The target was a MarR family transcriptional regulator from Bacilli.

Target sequence: MDVSVKKNSPIHANIVFRQAARTVELNTGDAIREAGLTQTQFGILDVLYVLGDMTINRIKEKTLATSGNMTVVLKNMERDGYITRKVCPNDKRSFEFSITELGRQKFEEVLPKHRQIIDEVFSIYTEAERQELIRLLKKFKQFN

Starting minibinder sequence: SDIDVMYVILRLFEELFDGNSPEEDANRILRRGRSTVKRRGIKTMEEVRALMERLIEEYKEEKRREQ

The two are predicted to dock like this:
Amino acid sequence: MDVSVKKNSPIHANIVFRQAARTVELNTGDAIREAGLTQTQFGILDVLYVLGDMTINRIKEKTLATSGNMTVVLKNMERDGYITRKVCPNDKRSFEFSITELGRQKFEEVLPKHRQIIDEVFSIYTEAERQELIRLLKKFKQFN
Amino acid sequence: SDIDVMYVILRLFEELFDGNSPEEDANRILRRGRSTVKRRGIKTMEEVRALMERLIEEYKEEKRREQ
Repeated sequence: MDVSVKKNSPIHANIVFRQAARTVELNTGDAIREAGLTQTQFGILDVLYVLGDMTINRIKEKTLATSGNMTVVLKNMERDGYITRKVCPNDKRSFEFSITELGRQKFEEVLPKHRQIIDEVFSIYTEAERQELIRLLKKFKQFN
Repeated sequence: SDIDVMYVILRLFEELFDGNSPEEDANRILRRGRSTVKRRGIKTMEEVRALMERLIEEYKEEKRREQ
């Protein structure tokens, strides 16, 4: 593949974007890890807490996790009491997952500390810079 | 264990609203969400979700009538 890497090219932007995403993830995880959760587990709690009950396929879609081990992650979270599942009424081969009271309490415990860390990391930007960043990133919604 | 209203409302707004809106319109929707949760004593995520769905749909209808 011929990869033309010129300053400010689309590929240059993608390189920097992916590096930034990794850097932010690596520097915002402390409250999650201190709570005994992986990033993926916290993301699953987030989507079930905020968006409500959903199937495994919707969980994969709404989280940043790859699909490789989602079944194992959900089984472990169910074992730990954070989520439950029920058979979908209209598709007995599918499960719908719900956050439990324990899962909700865990999420509510972690979120304020996590938000504080994110506030610190994103304070490298001014408010105007964050507003422009959000505007630019939301352009990707055209591919939805 | 308390709902982080600011986080939840913003997270729901970004998930449910798929258009570009003027900044002032977005701010108005978010403020209405916050104030309604507080005024009505909303205590469950189910109620918060229903509120934000309603506010966003009302905004979309308002914009359709202006066109």

All structures and binding changes described here were predicted by a computational model, and none was observed in an experiment.

Round 1 changed the binder's Leu12 to Tyr, Met45 to Ile and Arg49 to Val. The variant was predicted to bind far worse, so the starting sequence remained the working design. All three original side chains had met the target's Val50, with Met45 also against target Tyr49 and Arg49 hydrogen bonding to the backbone of both. Valine cannot make those side-chain bonds, but the variant could not be placed reliably on the target, and no single mutation could be blamed.

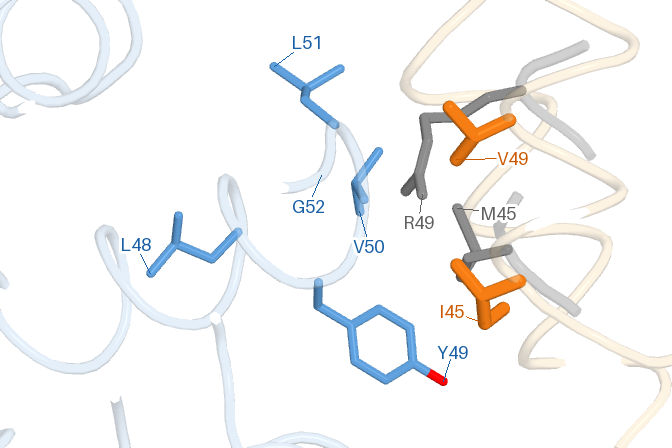
Arg49 to Val and Met45 to Ile near target Tyr49, Val50 and Leu51, with old side chains in gray, new ones in orange and target residues in blue. Throughout, dashed lines are the polar contacts of just the one model drawn; some don't hold up in repeat predictions, and the text doesn't count them.

Round 2 made three mutations in the binder's first helix: Asp4 to Tyr, Arg11 to Asn and Glu14 to Asp. Together they were predicted to impair binding severely. Each original residue had formed salt bridges with the target, Asp4 with Arg115, Arg11 with Asp46, and Glu14 with Lys138 and Lys141. Removing two charges and shortening the reach of a third may have unmoored the helix, although no dependable model of the complex emerged to show this.

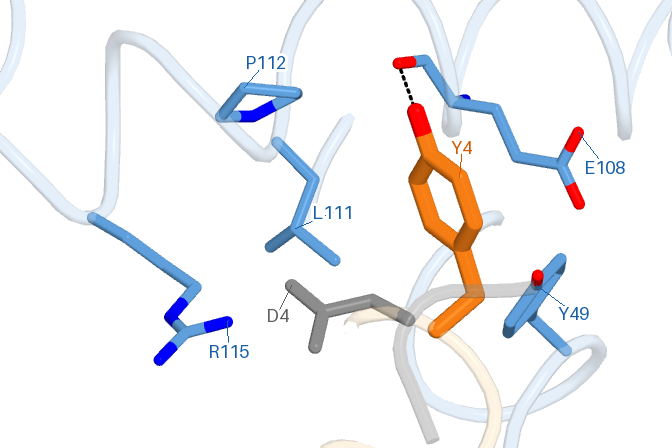
Asp4 to Tyr beside target Leu111, Pro112 and Arg115.

Round 3 tested Met45 to Ile alone, in the binder's third helix, and it was inferior by the score. Methionine had rested against target Tyr49 and Val50, whereas isoleucine reached only Tyr49. Binder Asp4 also lost touch with target Leu111. Isoleucine branches close to the backbone and probably fitted this spot less well than the long, flexible methionine.

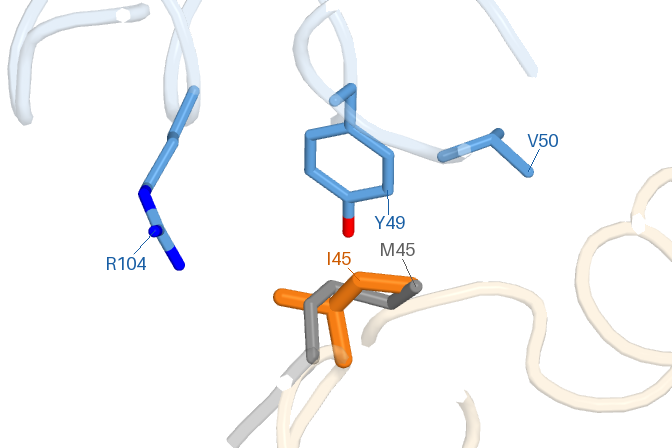
Met45 to Ile beside target Tyr49, Val50 and Arg104.

Round 4 changed Leu16 to Ile, at the end of the binder's first helix. This was predicted to improve binding and was carried into the working design. Neither side chain made a lasting contact with the target, so the interface offered no explanation for the gain.

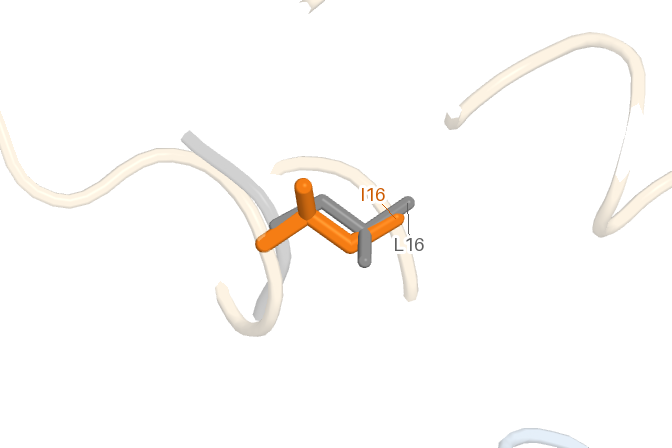
Leu16 to Ile, with no target residue near enough to be drawn.

Round 5 combined Asp2 to Glu, Asp4 to Phe and Arg49 to Lys. The result was far inferior to the working design by the score. Binder position 2 lost a faint contact with target Glu108. Phe4 lay against target Glu108, Leu111 and Pro112 but could not keep the salt bridge to Arg115. Lys49 hydrogen bonded to the target backbone at Leu51, giving up arginine's bonds at Tyr49 and Val50 and its packing against Val50 and Leu51. Binder Ile3 and Tyr7 picked up some packing, while Tyr7 left target Arg115 and Met45 left target Val50. The missing charge pair and the altered backbone bonds were both plausible costs.

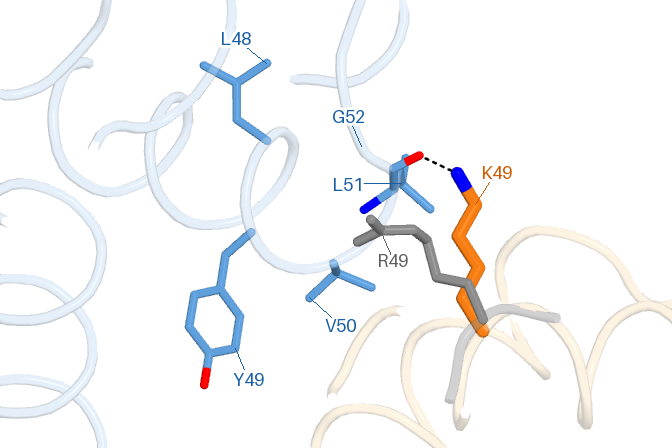
Arg49 to Lys near target Tyr49, Val50, Leu51 and Gly52.

Round 6 shortened Leu12 to Val in the binder's first helix, which was predicted to be very harmful. Leucine had sat firmly against target Val50, and valine only grazed it. Binder Arg49 also lost its hydrogen bond to the backbone of target Tyr49, and a new salt bridge from binder Glu46 to target Arg104 did not compensate. Position 12 apparently needed reach as well as hydrophobicity.

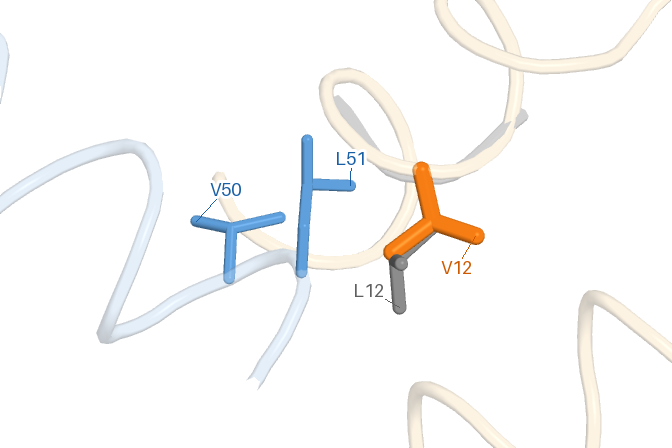
Leu12 to Val opposite target Val50 and Leu51.

Round 7 introduced Ser1 to Lys, Val8 to Tyr and Glu23 to Phe, and the variant was predicted to bind much worse. Ser1, at the binder's amino terminus, had hydrogen bonded to target Glu108. Val8 in the first helix had brushed target Tyr49 and Val50, and Glu23 in the second had brushed target Gln131. A tyrosine at position 8 might have crowded the interface, but the model gave no trustworthy bound arrangement against which to check that guess.

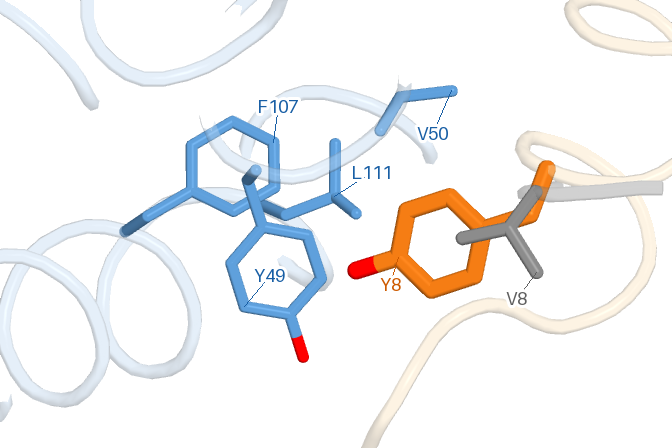
Val8 to Tyr among target Tyr49, Val50, Phe107 and Leu111.

Round 8 brought in Ile3 to Glu, Asp4 to Ile and Met45 to Ala. The variant was superior by the score, and all three mutations joined Ile16 in the working design. Ile3 had only skimmed target Tyr49 and Glu108, whereas Glu3 leaned on target Pro112 and took over the salt bridge to Arg115 from position 4. Ile4 left target Leu111 and Arg115 and settled against Tyr49, Glu108 and Pro112. Binder Val8 now fitted closely against target Tyr49 and Val50, though binder Tyr7 lost its contact with Arg115.

Unlike round 5, this set put a hydrophobic residue at position 4 while still supplying an acidic partner for target Arg115, which may explain the difference. Ala45 kept target Tyr49 and lost Val50, as Ile45 had in round 3, so that loss was bearable in this setting. Whether alanine itself helped remained unknown.

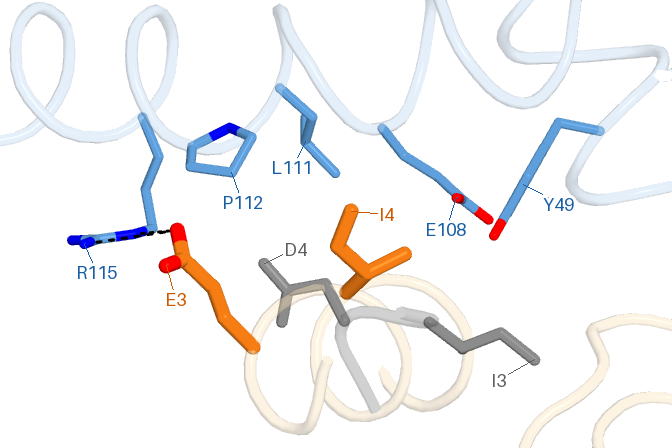
Asp4 to Ile and Ile3 to Glu beside target Tyr49, Glu108, Pro112 and Arg115.

Round 9 changed Tyr7 to Leu in the binder's first helix and was predicted to impair binding greatly. The tyrosine had done two jobs, its hydroxyl bonding to target Asp46 and its ring lying against target Phe107 and Leu111. Leucine kept Leu111 and reached target Arg115, but lost both Asp46 and Phe107. Packing also lapsed between binder Glu3 and target Pro112, and between binder Glu14 and target Lys138. A purely aliphatic side chain seemed a poor match for this partly polar site.

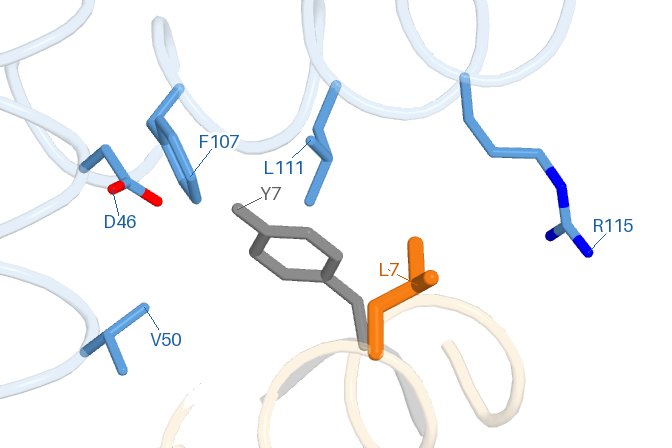
Tyr7 to Leu among target Asp46, Phe107, Leu111 and Arg115.

Round 10 combined Glu14 to Asp, Ser35 to Glu and Arg49 to Lys, and was predicted to bind worse. The shorter Asp14 kept the salt bridge to target Lys138 and a backbone hydrogen bond with Lys141, but no longer paired with the charge of Lys141. Lys49 lost arginine's bond to the backbone of target Val50 and scarcely reached Leu51. Position 35, in the binder's second helix, stayed off the target, while binder Val8, Glu15 and Phe17 each lost an interaction. Conserving charge at positions 14 and 49 had not conserved their contacts, probably because length and shape mattered too.

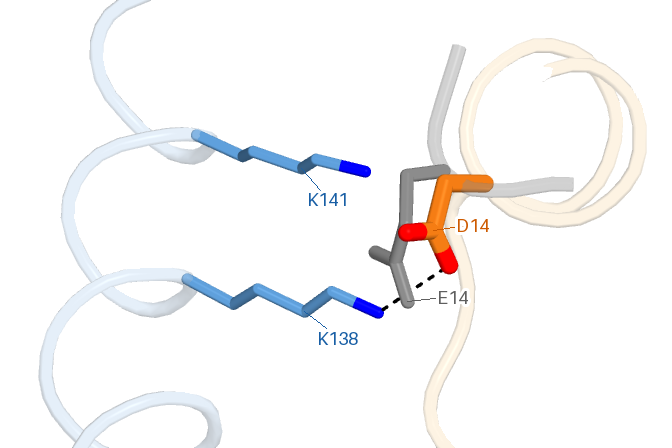
Glu14 to Asp facing target Lys138 and Lys141.

Round 11 tried Tyr7 to Thr, which was far inferior by the score. Threonine lay against target Arg115 and hydrogen bonded to it, but made none of tyrosine's contacts with target Asp46, Phe107 and Leu111. Binder Glu3, Glu14 and Glu15 also lost some packing. A hydroxyl held so near the backbone presumably could not stand in for one at the tip of a ring.

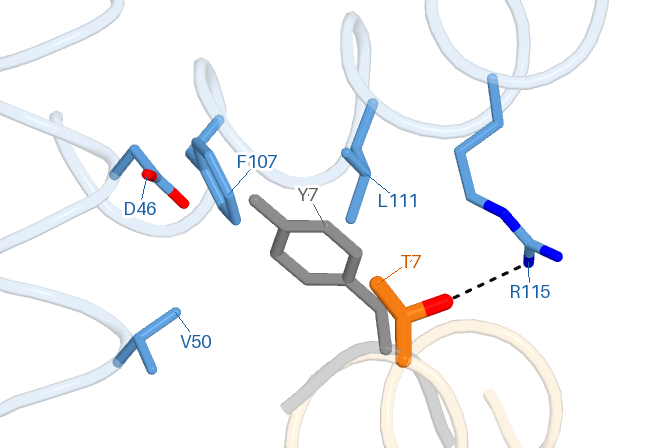
Tyr7 to Thr with target Asp46, Phe107, Leu111 and Arg115.

Round 12 enlarged Leu12 to Phe. The mutation was predicted to be harmless but no real help, and the working design kept leucine. The ring maintained the contact with target Val50 and extended to Leu51. Elsewhere, target Lys138 gained a salt bridge with binder Glu23 and lost its packing with binder Glu14. Read alongside round 6, this suggested that position 12 tolerated extra bulk much more readily than a shorter side chain.

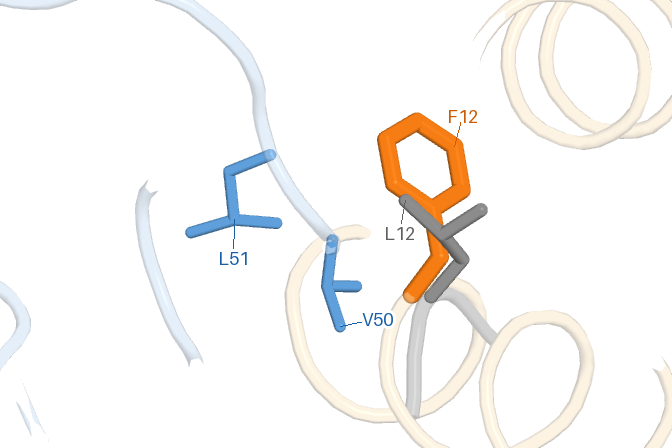
Leu12 to Phe opposite target Val50 and Leu51.

Round 13 changed Glu14 to Gln, and the variant was predicted to bind far worse. Glutamine is about as long as glutamate but uncharged, and the salt bridges to target Lys138 and Lys141 dwindled to glancing contacts. Nearby, binder Phe17 lost its backbone hydrogen bond with Lys141, and binder Glu15 its packing against target Lys62. New contacts from binder Glu3 and Tyr7 to target Arg115 did not make up the difference. This single mutation pointed to the importance of a negative charge opposite the lysine pair.

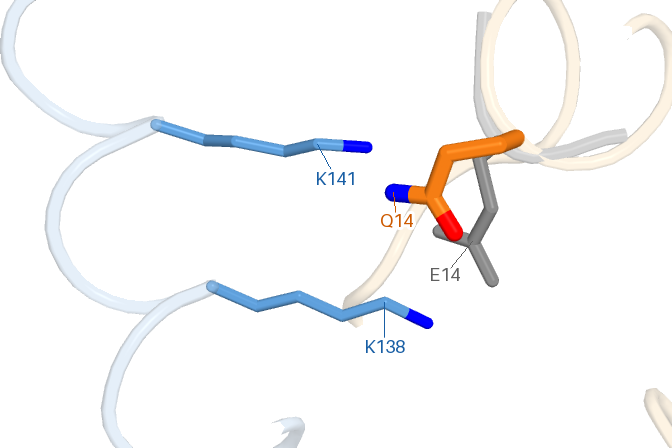
Glu14 to Gln facing target Lys138 and Lys141.

Round 14 tested Tyr7 to Val, which was predicted to be strongly harmful. Valine held on to target Leu111 alone, losing the hydrogen bond to Asp46 and the contact with Phe107, while the rest of the interface was unchanged. Leucine, threonine and valine had all lost those same two partners, making their loss the likeliest common cause.

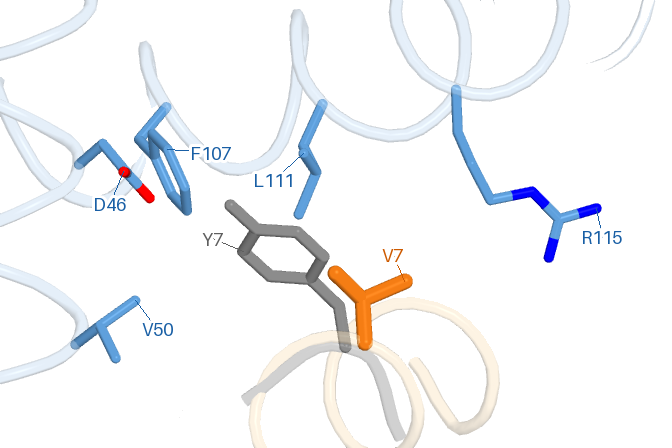
Tyr7 to Val near target Asp46, Phe107 and Leu111.

Round 15 made the mutations Phe17 to Glu, Arg34 to Met and Val37 to Ala. The variant was about level with the working design by the score and was not adopted. Glu17, in the loop after the binder's first helix, kept the backbone hydrogen bond with target Lys141 and added salt bridges to Lys138 and Lys141. Positions 34 and 37, in the binder's second helix, did not engage the target before or after. The new bridges may have added little because binder Glu14 already paired with both lysines, or the other mutations may have cancelled a gain.

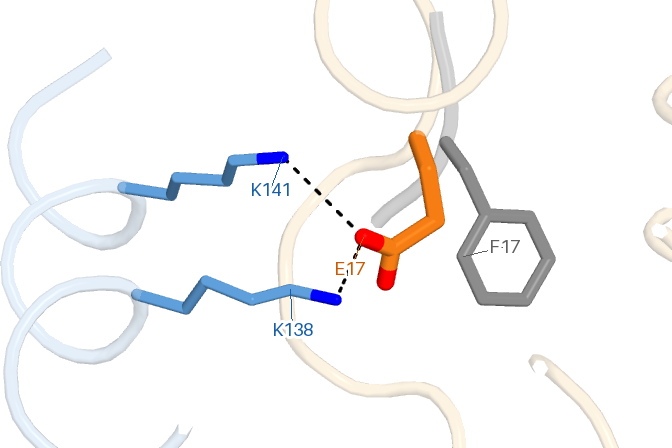
Phe17 to Glu beside target Lys138 and Lys141.

Round 16 combined Glu3 to Lys, Leu12 to Ile and Arg49 to Lys, and was predicted to impair binding sharply. Lys3 had a backbone hydrogen bond with target Arg115 but lost the salt bridge and the contact with Pro112. Ile12 still rested on target Val50, while Lys49 bonded to the target backbone at Leu51 instead of Val50. Binder Glu14 and Phe17 each lost a contact as well. Placing a positive charge near Arg115 was a likely cost. Lys49 had now appeared in three unfavorable sets, though never on its own.

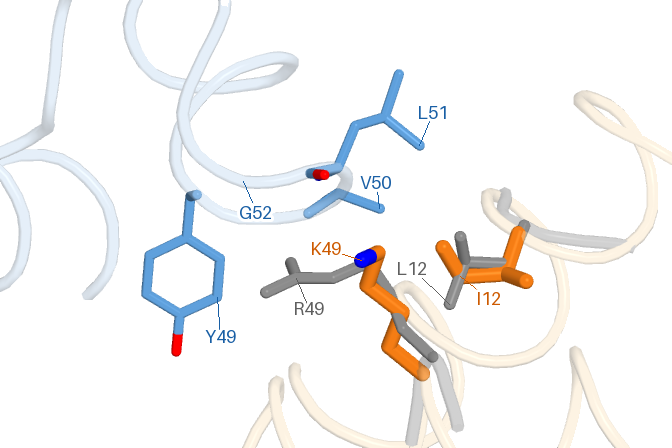
Arg49 to Lys and Leu12 to Ile around target Tyr49, Val50 and Leu51.

Round 17 changed Phe13 to Val, Glu15 to Ser and Glu23 to Ser. The variant was predicted to bind much worse. Glu15, in the binder's first helix, had stretched along target Leu51 and Lys62 and formed a salt bridge with the lysine, whereas serine offered only a hydrogen bond to Lys62. Binder positions 13 and 23 lost their marginal contacts with target Lys138 and Gln131, respectively. The loss at position 15 was the most visible, but shrinking Phe13 could also have disturbed the binder's own packing.

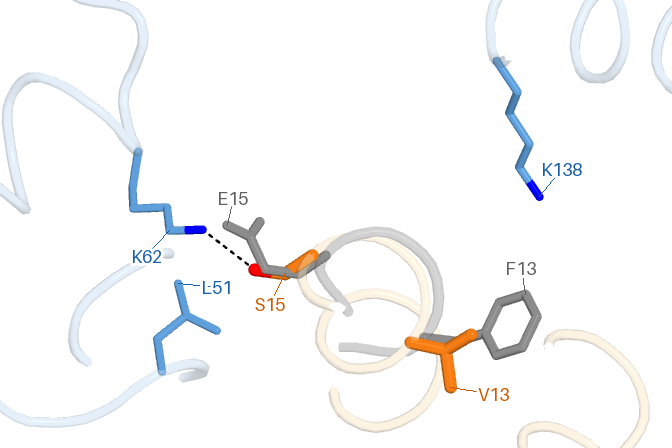
Glu15 to Ser and Phe13 to Val with target Leu51, Lys62 and Lys138.

Round 18 changed Arg28 to Lys in the binder's second helix. It was predicted to leave binding essentially unchanged and was not kept. Neither residue engaged the target consistently, and the only contact lost was the packing of binder Glu14 against target Lys138. A neutral result was in keeping with a conservative mutation outside the interface.

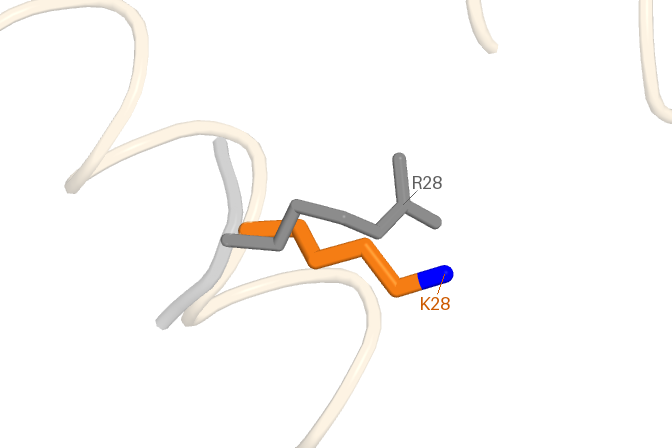
Arg28 to Lys, with no target residue close enough to appear.

The best design overall was the working design from round 8, carrying Ile3 to Glu, Asp4 to Ile, Leu16 to Ile and Met45 to Ala. It was predicted to bind better than the starting design, and its interface was modelled with confidence.

Final sequence: SDEIVMYVILRLFEEIFDGNSPEEDANRILRRGRSTVKRRGIKTAEEVRALMERLIEEYKEEKRREQ

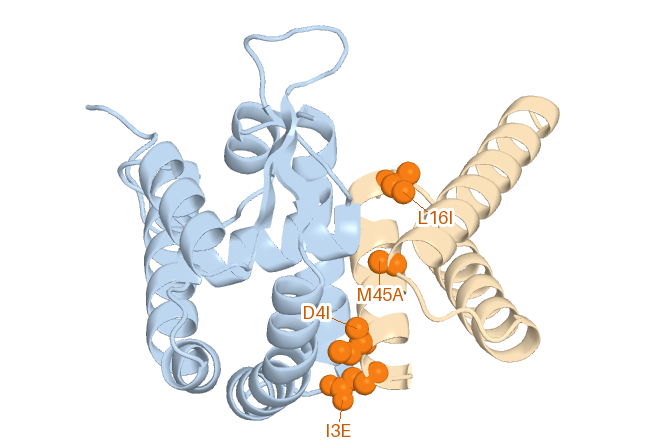
The whole final complex, with the target in pale blue, the binder in pale orange and the side chains that differ from the start as orange spheres.

The predictions favored a binder whose first helix covered the target's Tyr49, Val50, Leu51, Phe107 and Leu111, with acidic side chains meeting the basic residues around them. Single mutations gave the firmest evidence. They favored tyrosine at binder position 7, reaching both target Asp46 and Phe107, leucine or the larger phenylalanine at position 12 against target Val50, and glutamate at position 14 for target Lys138 and Lys141. They also favored isoleucine at position 16, for reasons the contacts did not show.

Combined mutations gave more tentative support to glutamate at binder position 3 for target Arg115, alongside isoleucine at 4 and a compact valine at 8. The same held for arginine at 11 for target Asp46, glutamate at 15 for target Lys62, and arginine at 49 for the target backbone at Val50. At binder position 45, alanine was acceptable in combination, while isoleucine alone was unfavorable. The predictions argued against putting smaller side chains at binder positions 7 and 12, neutralizing or reversing the charges that faced the target without supplying a replacement, and assuming that aspartate could stand in for glutamate, or lysine for arginine, at the interface.